Interviewer: A lone tyrosine sits among the helices and loops of the binding site on our target, an HPt domain-containing protein from Planctomycetota. Here is the target: MTATTVATGPIYSTFGDDPDMGELVDMFVGEIPDRIAALEAQFAEGDLTRLGQTAHQLKGAAGSYGFPCVTPVAARVEAAAKGNEPEDRVREALDELVAMCGRMRAGAGQ

And the starting antibody Fv: VH: EVQLVESGGGLVQPGGSLRLSCAASGFTRSSYVMHWVRQAPGKGLEWVASIFTINGNTYYADSVKGRFTISADTSKNTAYLQMNSLRAEDTAVYYCARNDLSSKGALAFAYWGQGTLVTVSS VL: DIQMTQSPSSLSASVGDRVTITCRASQSIFGYLAWYQQKPGKAPKLLIYSADTLESGVPSRFSGSRSGTDFTLTISSLQPEDFATYYCQQSDLFDPEAWTFGQGTKVEIK

A model of the two together, with the target as the first chain:
């Protein structure tokens, strides 16, 4: 896990140079906006069970596609949702995840 | 031409062990996802295990966790399924299958072997 | 966990008939759905991926569609070589343990 910084730049997959994993990484990053939309909708509906499930899936998958920095942030959303934490605590965790996911990019970088 | 060929099936007693092999040929990719799928006589398809060769991550169906181990030797283009503590319900044709990572169908099992029969019986 | 309920379990049809097979997911899925054809003694063959996209070399009489959690395989004009068992399969980029097959639909000659 990379230490949290105030960096604003894009986050690339650690597998971005692998010619064989490129399509799976592309598909994963391409699905991120839809997954963020799902998390936001689930939060807005108060569906903490589904919010926790969606966050759990992202937590488990991010490392497999080379985004290990996402794992601890997704874990915080999962824990907050499953623990039935106050709405403002869940919102705060979700904001951090959404911000990090918005930085994700396919490709190798540079 | 792309081929997957399973081997190592046979008759084994309950509690026994067996190792299946899946030899791949005609593939040029160094990273891939390999799966084992089984089919009991007269029954449907059941996913068993997967391996992502890029990082060695493995995944198992609940029915086989703790008893089966999937592995791969990329230098030999071969995947394996080590099956321990076999039970009668493990009797099936075992297929190996592989994704086509060069297309948008990358999650579908585009390539399949012919299958190898495992019979667990006293 | 996600269950795929395939229906019907079997059907009898004549050459030239329109055949429809349905897979229903137990909850909304973010993943991909594939359809496979299997003839006796043979390995499954991929027909359709991503719910509606034909695999290369598959005849155009096969088509797939989605409505919510319902996925449909249609054979517009059944041919003699189409008598087989058909399986759907769910997969999910965000859950590598969610490789779930439907129970199968056997299509038999009437």
């Amino acid at each position: 896990m990379t230490a949290t910084t105030v960096a604003t730049g894009p986050i690339y997959s650690t597998f971005g140079d692998d010619p064989d994993m490129g399509e799976l990484v592309d598909m994963f990053v391409g699905e991120i906006p839809d997954r963020i939309a799902a998390l936001e909708a689930q939060f807005a509906e108060g569906d903490l069970t589904r919010l926790g499930q969606t966050a759990h899936q992202l937590k488990g998958a991010a490392g497999s596609y080379g985004f290990p920095c996402v794992t601890p942030v997704a874990a915080r959303v999962e824990a907050a949702a499953k623990g039935n934490e106050p709405e403002d605590r869940v919102r705060e965790a979700l904001d951090e995840l959404v911000a990090m996911c918005g930085r994700m990019r396919a490709g190798a970088g540079q | 031409e792309v081929q997957l060929v399973e081997s190592g099936g046979g008759l084994v007693q309950p509690g026994g062990s067996l190792r299946l092999s899946c030899a791949a040929s005609g593939f040029t990719r160094s990273s891939y996802v390999m799966h084992w799928v089984r089919q009991a006589p007269g029954k449907g398809l059941e996913w068993v295990a997967s391996i992502f060769t890029i990082n060695g991550n493995t995944y198992y169906a609940d029915s086989v966790k703790g008893r089966f181990t999937i592995s791969a030797d990329t230098s030999k283009n071969t995947a394996y399924l080590q099956m321990n503590s076999l039970r009668a319900e493990d009797t099936a044709v075992y297929y190996c299958a592989r994704n086509d990572l060069s297309s948008k169908g990358a999650l579908a099992f585009a390539y399949w072997g012919q299958g190898t029969l495992v019979t667990v019986s006293s | 966990d996600i269950q795929m309920t395939q229906s019907p379990s079997s059907l009898s049809a004549s050459v030239g008939d329109r055949v429809t097979i349905t897979c229903r997911a137990s909850q909304s899925i973010f993943g991909y759905l594939a359809w496979y054809q299997q003839k006796p003694g043979k390995a499954p063959k991929l027909l359709i991926y991503s719910a509606d996209t034909l695999e290369s070399g598959v005849p155009s009489r096969f088509s797939g569609s989605r409505s919510g959690t319902d996925f449909t395989l249609t054979i517009s004009s059944l041919q003699p070589e189409d008598f087989a068992t058909y399986y759907c399969q769910q997969s999910d980029l965000f859950d590598p343990e969610a490789w779930t097959f439907g129970q199968g639909t056997k299509v038999e000659i009437k």

How should we read the answers?

Designer: Every structure and every gain, loss or tie is a computed estimate, not a measurement. H: and L: mark the binder's heavy and light chains, each numbered sequentially. Unprefixed residues, like that tyrosine, Y65, are the target's.

Interviewer: In CDR-L1, L:Y32 packs against M27 and E31 and hydrogen-bonds to E31. True or false: L:Y32L is predicted to cost binding.

Designer: True. No reliable pose emerges, so I can only infer that the ring and hydroxyl are missed.

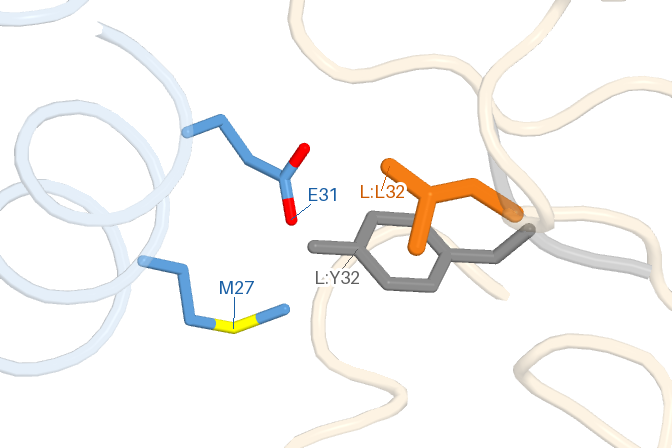
L:Y32L near M27 and E31, with the old side chain gray, the new one orange and target residues blue. These views use one predicted model apiece and draw its polar contacts as dashes; the text counts only contacts that most of the models share.

Interviewer: L:L93, in CDR-L3, touches M27, F28, E31 and Y65, with a backbone hydrogen bond to Y65. Does L:L93M weaken or strengthen predicted binding?

Designer: Neither. Methionine trades E31 for L24 and keeps the rest, so another flexible hydrophobic side chain seems to serve. We keep leucine.

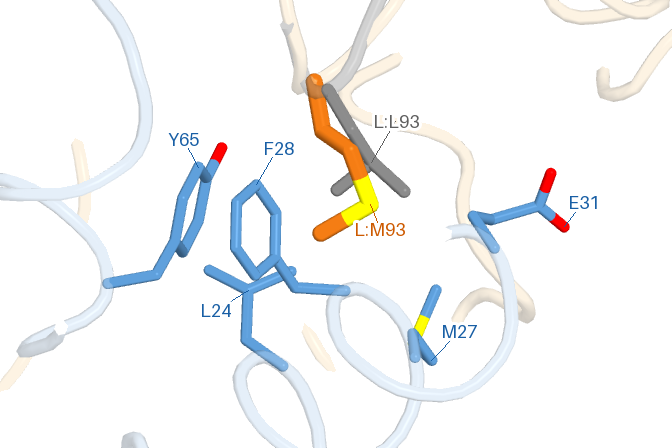
L:L93M with L24, M27, F28, E31 and Y65.

Interviewer: Nearby L:P96 has no steady target contact. Verdict on L:P96L?

Designer: Highly beneficial in the model, and it becomes the current lead. Leucine packs against A61, H:Y59 gains a hydrogen bond to G60's backbone, and L:D95 meets Q57. It probably covers helix surface that proline cannot reach.

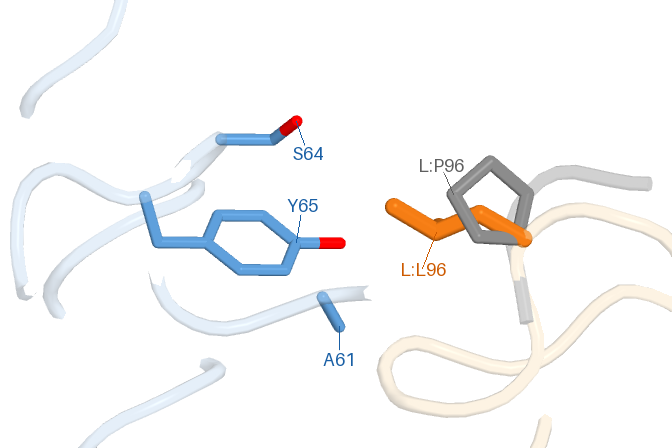
L:P96L with A61, S64 and Y65.

Interviewer: H:F52 in CDR-H2 contacts M21 and S64, and H:L101 in CDR-H3 contacts D20 and L24. Is predicted binding better with H:F52Y/H:L101Q?

Designer: No, worse. Tyrosine leaves M21 for Y65, glutamine hydrogen-bonds to D20 but leaves L24, and H:R29 loses its D20 salt bridge as H:R98 gains one. Lost hydrophobic packing may explain it, at either position.

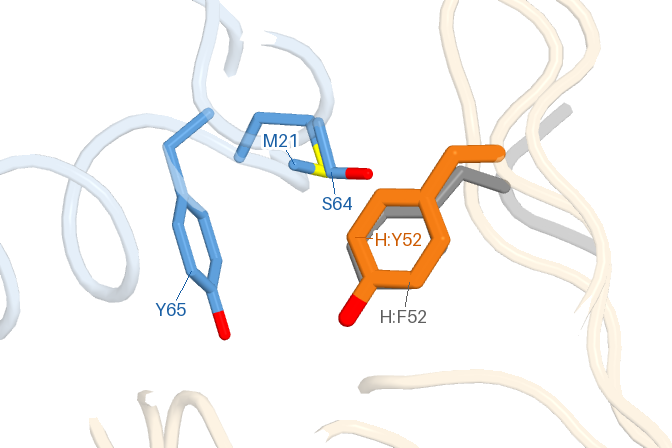
H:F52Y with M21, S64 and Y65.

Interviewer: L:D92 forms a salt bridge with R35, while L:L93 lies against M27, E31 and Y65. What consequence does L:D92I/L:L93Y have?

Designer: Predicted binding becomes much weaker. The pose shifts, isoleucine only grazes R35, and tyrosine just brushes A61 and S64. The lost charge, the bulky ring or both could be responsible.

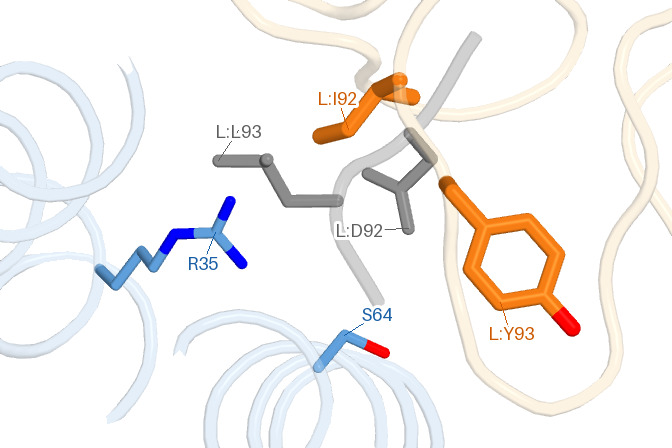
L:D92I/L:L93Y with R35 and S64, the old binder laid onto the new pose.

Interviewer: H:Y59 hydrogen-bonds to S64 and G60's backbone, and L:L93 still has those same partners. Where does H:Y59P/L:L93H land relative to the current lead?

Designer: Far below, by prediction. Histidine keeps much of leucine's contact, but proline makes no lasting one, and H:F52 and H:N55 lose packing. I suspect a disturbed CDR-H2, though this step cannot separate the mutations.

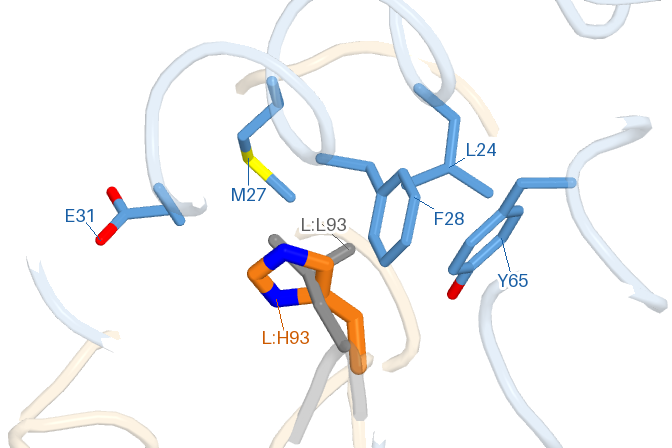
L:L93H with L24, M27, F28, E31 and Y65.

Interviewer: H:S102 grazes E23, while L:F94 packs against F28, E31, I32, R35 and L58. True or false: H:S102K/L:F94L is expected to cost binding.

Designer: False; predicted binding improves, and we carry both forward. Leucine retains F28, R35 and L58, lysine brushes P19 and D20, and H:L107 picks up M27. A positive charge may suit that acidic loop, but neither mutation can claim the gain alone.

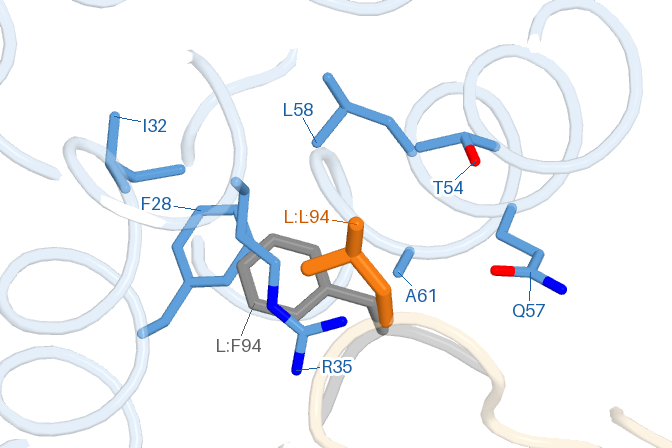
L:F94L with F28, I32, R35, Q57 and L58.

Interviewer: H:N55 hydrogen-bonds to S64 and G63's backbone, and H:L107 rests on L24 and M27. Does H:N55K/H:L107V weaken or strengthen binding?

Designer: It greatly weakens predicted binding. Lysine lies against F15 without those bonds, valine hardly reaches M27, and H:A106 loses L24. Both positions probably depend on side-chain length, though the blame is unresolved.

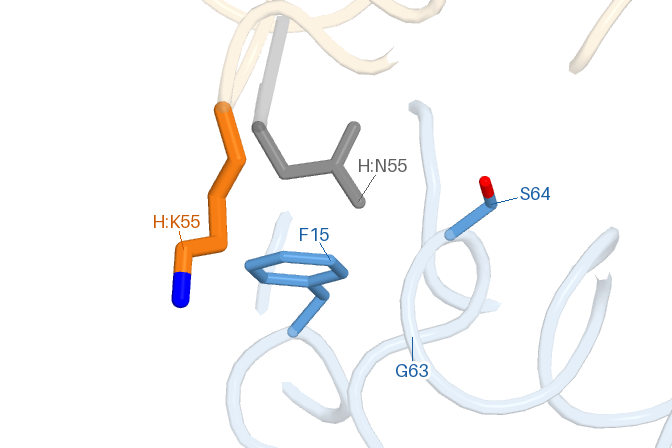
H:N55K with F15, G63 and S64.

Interviewer: H:M34, in CDR-H1, has no stable target contact, and H:A106 touches L24. Verdict on H:M34T/H:A106N?

Designer: Strongly detrimental in the model. Threonine makes no contact either, asparagine only skims M27, and H:L107 loses M27. A larger, polar residue may fit poorly against this hydrophobic patch.

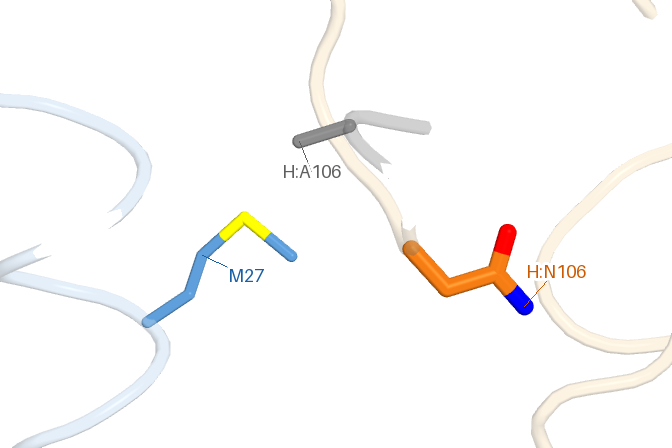
H:A106N with M27, the old binder laid onto the new pose.

Interviewer: H:N57 hydrogen-bonds to S64. Does the binder do better with H:N57D?

Designer: No, predicted binding is about the same, so the current lead stays. Aspartate keeps that bond and adds one to S64's backbone, while L:F30 loses D34. Either similarly shaped side chain seems able to partner the serine.

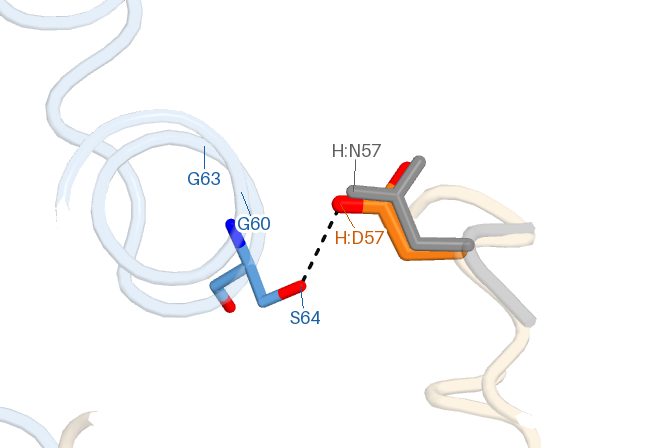
H:N57D with G60, G63 and S64.

Interviewer: Back to H:F52, against M21 and S64. What consequence does H:F52N have?

Designer: Predicted binding becomes far weaker. Asparagine scarcely meets M21, and H:N55 and H:Y59 lose their bonds to the target's backbone. The ring probably fills space and braces its CDR-H2 neighbours.

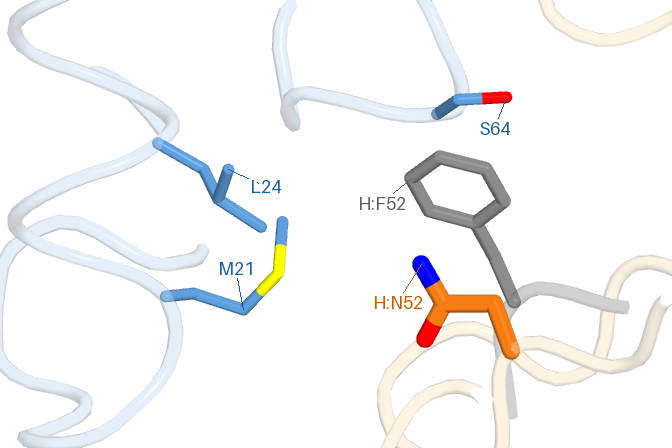
H:F52N with M21, L24 and S64.

Interviewer: L:L94 contacts F28, R35 and L58. Where does L:L94Y land?

Designer: On par in the predictions, so leucine stays. Tyrosine adds packing on E31 and I32 and hydrogen bonds to the backbones of F28 and I32. The pocket apparently accepts either size without rewarding the extra contacts.

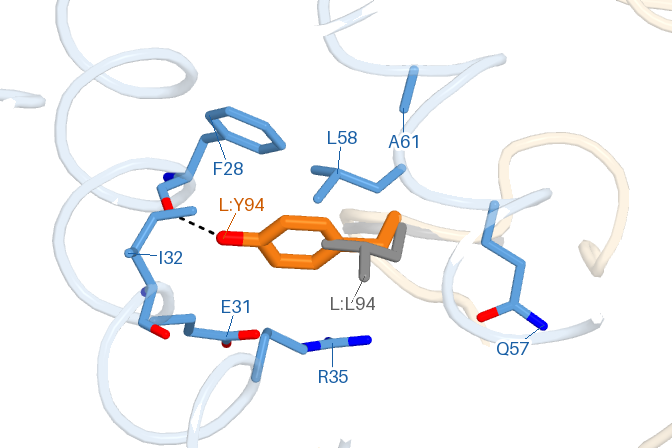
L:L94Y with F28, E31, I32, R35 and L58.

Interviewer: H:M34 and L:I29 have no steady target contacts, and H:N57 bonds to S64. True or false: H:M34T/H:N57D/L:I29E is predicted to cost binding.

Designer: False; it gains, and all three enter the current lead. L:E29 forms a salt bridge with R50, H:D57 keeps S64, H:T34 stays clear, and H:K102 bonds to P19's backbone. The bridge could help, but nothing isolates it. Since H:M34T is tolerated here, H:A106N is the likelier cause of that earlier loss.

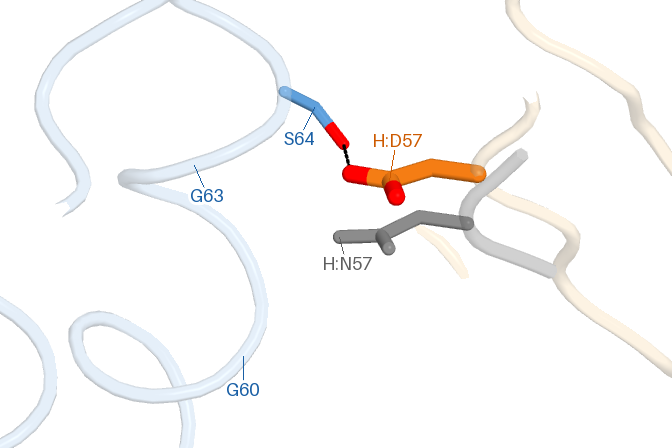
H:N57D with G60, G63 and S64.

Interviewer: H:S31 hydrogen-bonds to D18 and, through backbone, to D20, while L:D95 touches Q57. Does H:S31R/L:D95E weaken or strengthen predicted binding?

Designer: It weakens it. Arginine forms a salt bridge with D18 and glutamate bonds to Q57, but H:S30 and H:K102 lose hydrogen bonds to D20 and P19. Arginine may crowd that loop, although the glutamate could also contribute.

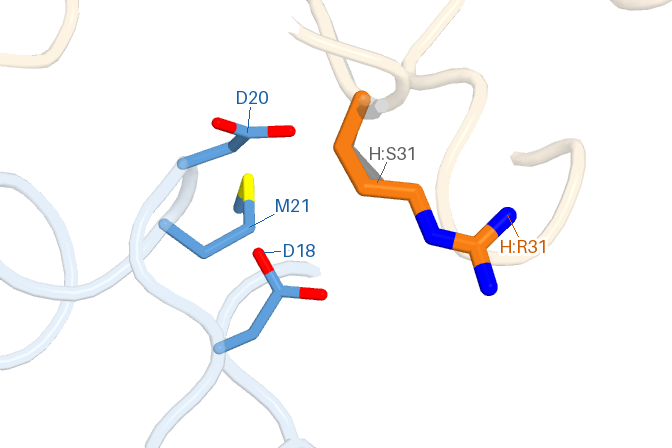
H:S31R with D18, D20 and M21.

Interviewer: L:L96 now packs against A61 and Y65. Verdict on L:L96P?

Designer: Very detrimental, as modelled. Proline loses both contacts, and H:Y59 loses its bond to G60. This mirrors the earlier step, supporting the idea that leucine fills this spot and steadies its surroundings.

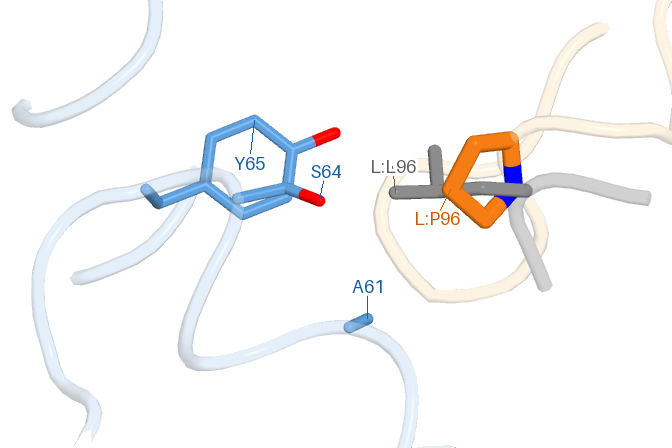
L:L96P with A61, S64 and Y65.

Interviewer: H:S31 bonds to D18 and D20, L:L94 touches F28, R35, Q57 and L58, and L:D95 touches Q57. Is predicted binding better with H:S31A/L:L94V/L:D95L?

Designer: No, worse. Alanine drops the D18 bond, valine swaps L58 for A61, and leucine keeps Q57. H:K102 also loses P19 and D20. The missing hydroxyl and valine's shorter reach are both plausible causes.

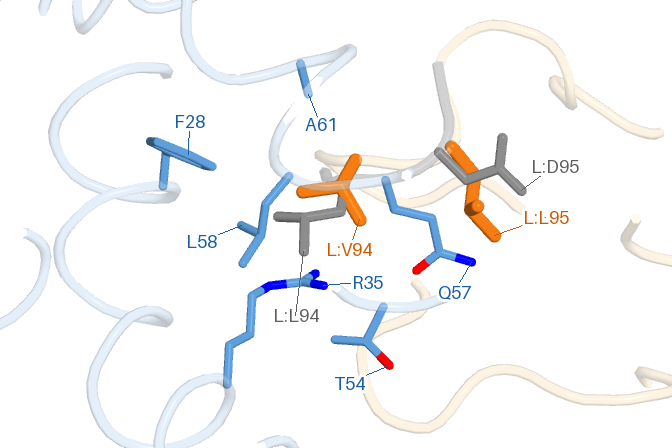
L:L94V/L:D95L with F28, R35, Q57, L58 and A61.

Interviewer: L:E29 pairs with R50, and L:F30 lies on D34, R35 and A38. What consequence does L:E29L/L:F30Y have?

Designer: Essentially none for predicted binding, and the current lead stands. The salt bridge goes, while tyrosine gives up A38 and bonds to D34's backbone. Either the changes offset each other or the bridge matters little.

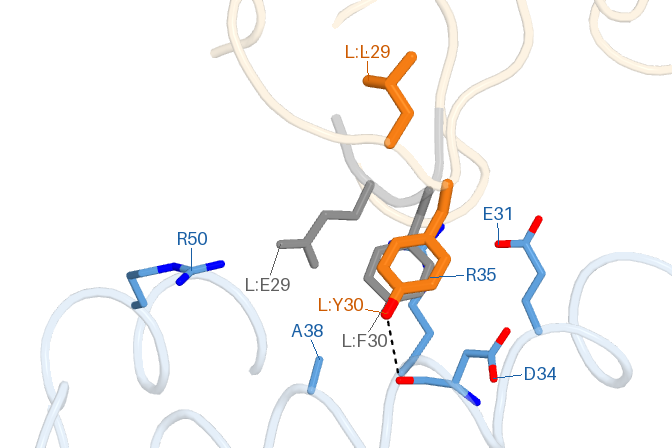
L:E29L/L:F30Y with D34, R35, A38 and R50.

Interviewer: Which design comes out best overall?

Designer: The one carrying H:M34T/H:N57D/H:S102K/L:I29E/L:F94L/L:P96L. It is predicted to bind far better than the start, with a confidently modelled interface: VH: EVQLVESGGGLVQPGGSLRLSCAASGFTRSSYVTHWVRQAPGKGLEWVASIFTINGDTYYADSVKGRFTISADTSKNTAYLQMNSLRAEDTAVYYCARNDLKSKGALAFAYWGQGTLVTVSS VL: DIQMTQSPSSLSASVGDRVTITCRASQSEFGYLAWYQQKPGKAPKLLIYSADTLESGVPSRFSGSRSGTDFTLTISSLQPEDFATYYCQQSDLLDLEAWTFGQGTKVEIK

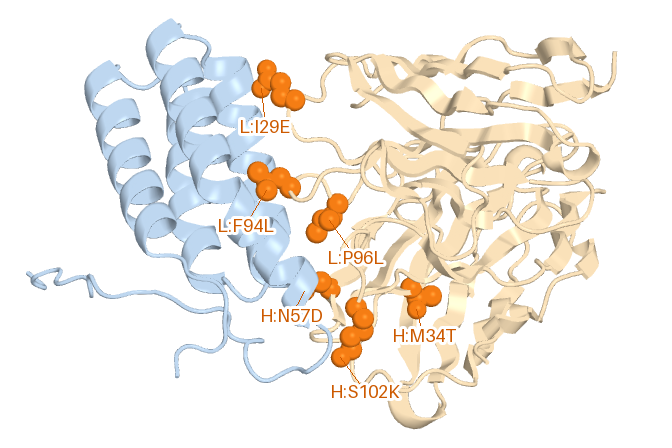
The final complex, target pale blue and binder pale orange, with side chains that differ from the start as orange spheres.

Interviewer: So what does this target want from a binder?

Designer: The predictions favor hydrophobic packing with polar contacts around it. Single mutations give the clearest evidence: leucine at L:96 against A61 and Y65, phenylalanine at H:52 near M21 and S64, and tyrosine at L:32 beside M27 and E31. L:93 takes leucine or methionine, L:94 leucine or tyrosine, and H:57 asparagine or aspartate.

Less certainly, they favor keeping H:L101, H:A106 and H:L107 over L24, and H:N55 and H:Y59 bonding around G60, G63 and S64. The acidic stretch from D18 to E23 suits H:S30, H:S31, H:K102 and H:K104, while R35 suits L:D92.

They argue against proline at L:96, shrinking the rings at H:52 or L:32, and probably polar replacements over L24. An added salt bridge or hydrogen bond does not ensure better predicted binding, especially when neighbouring contacts are lost.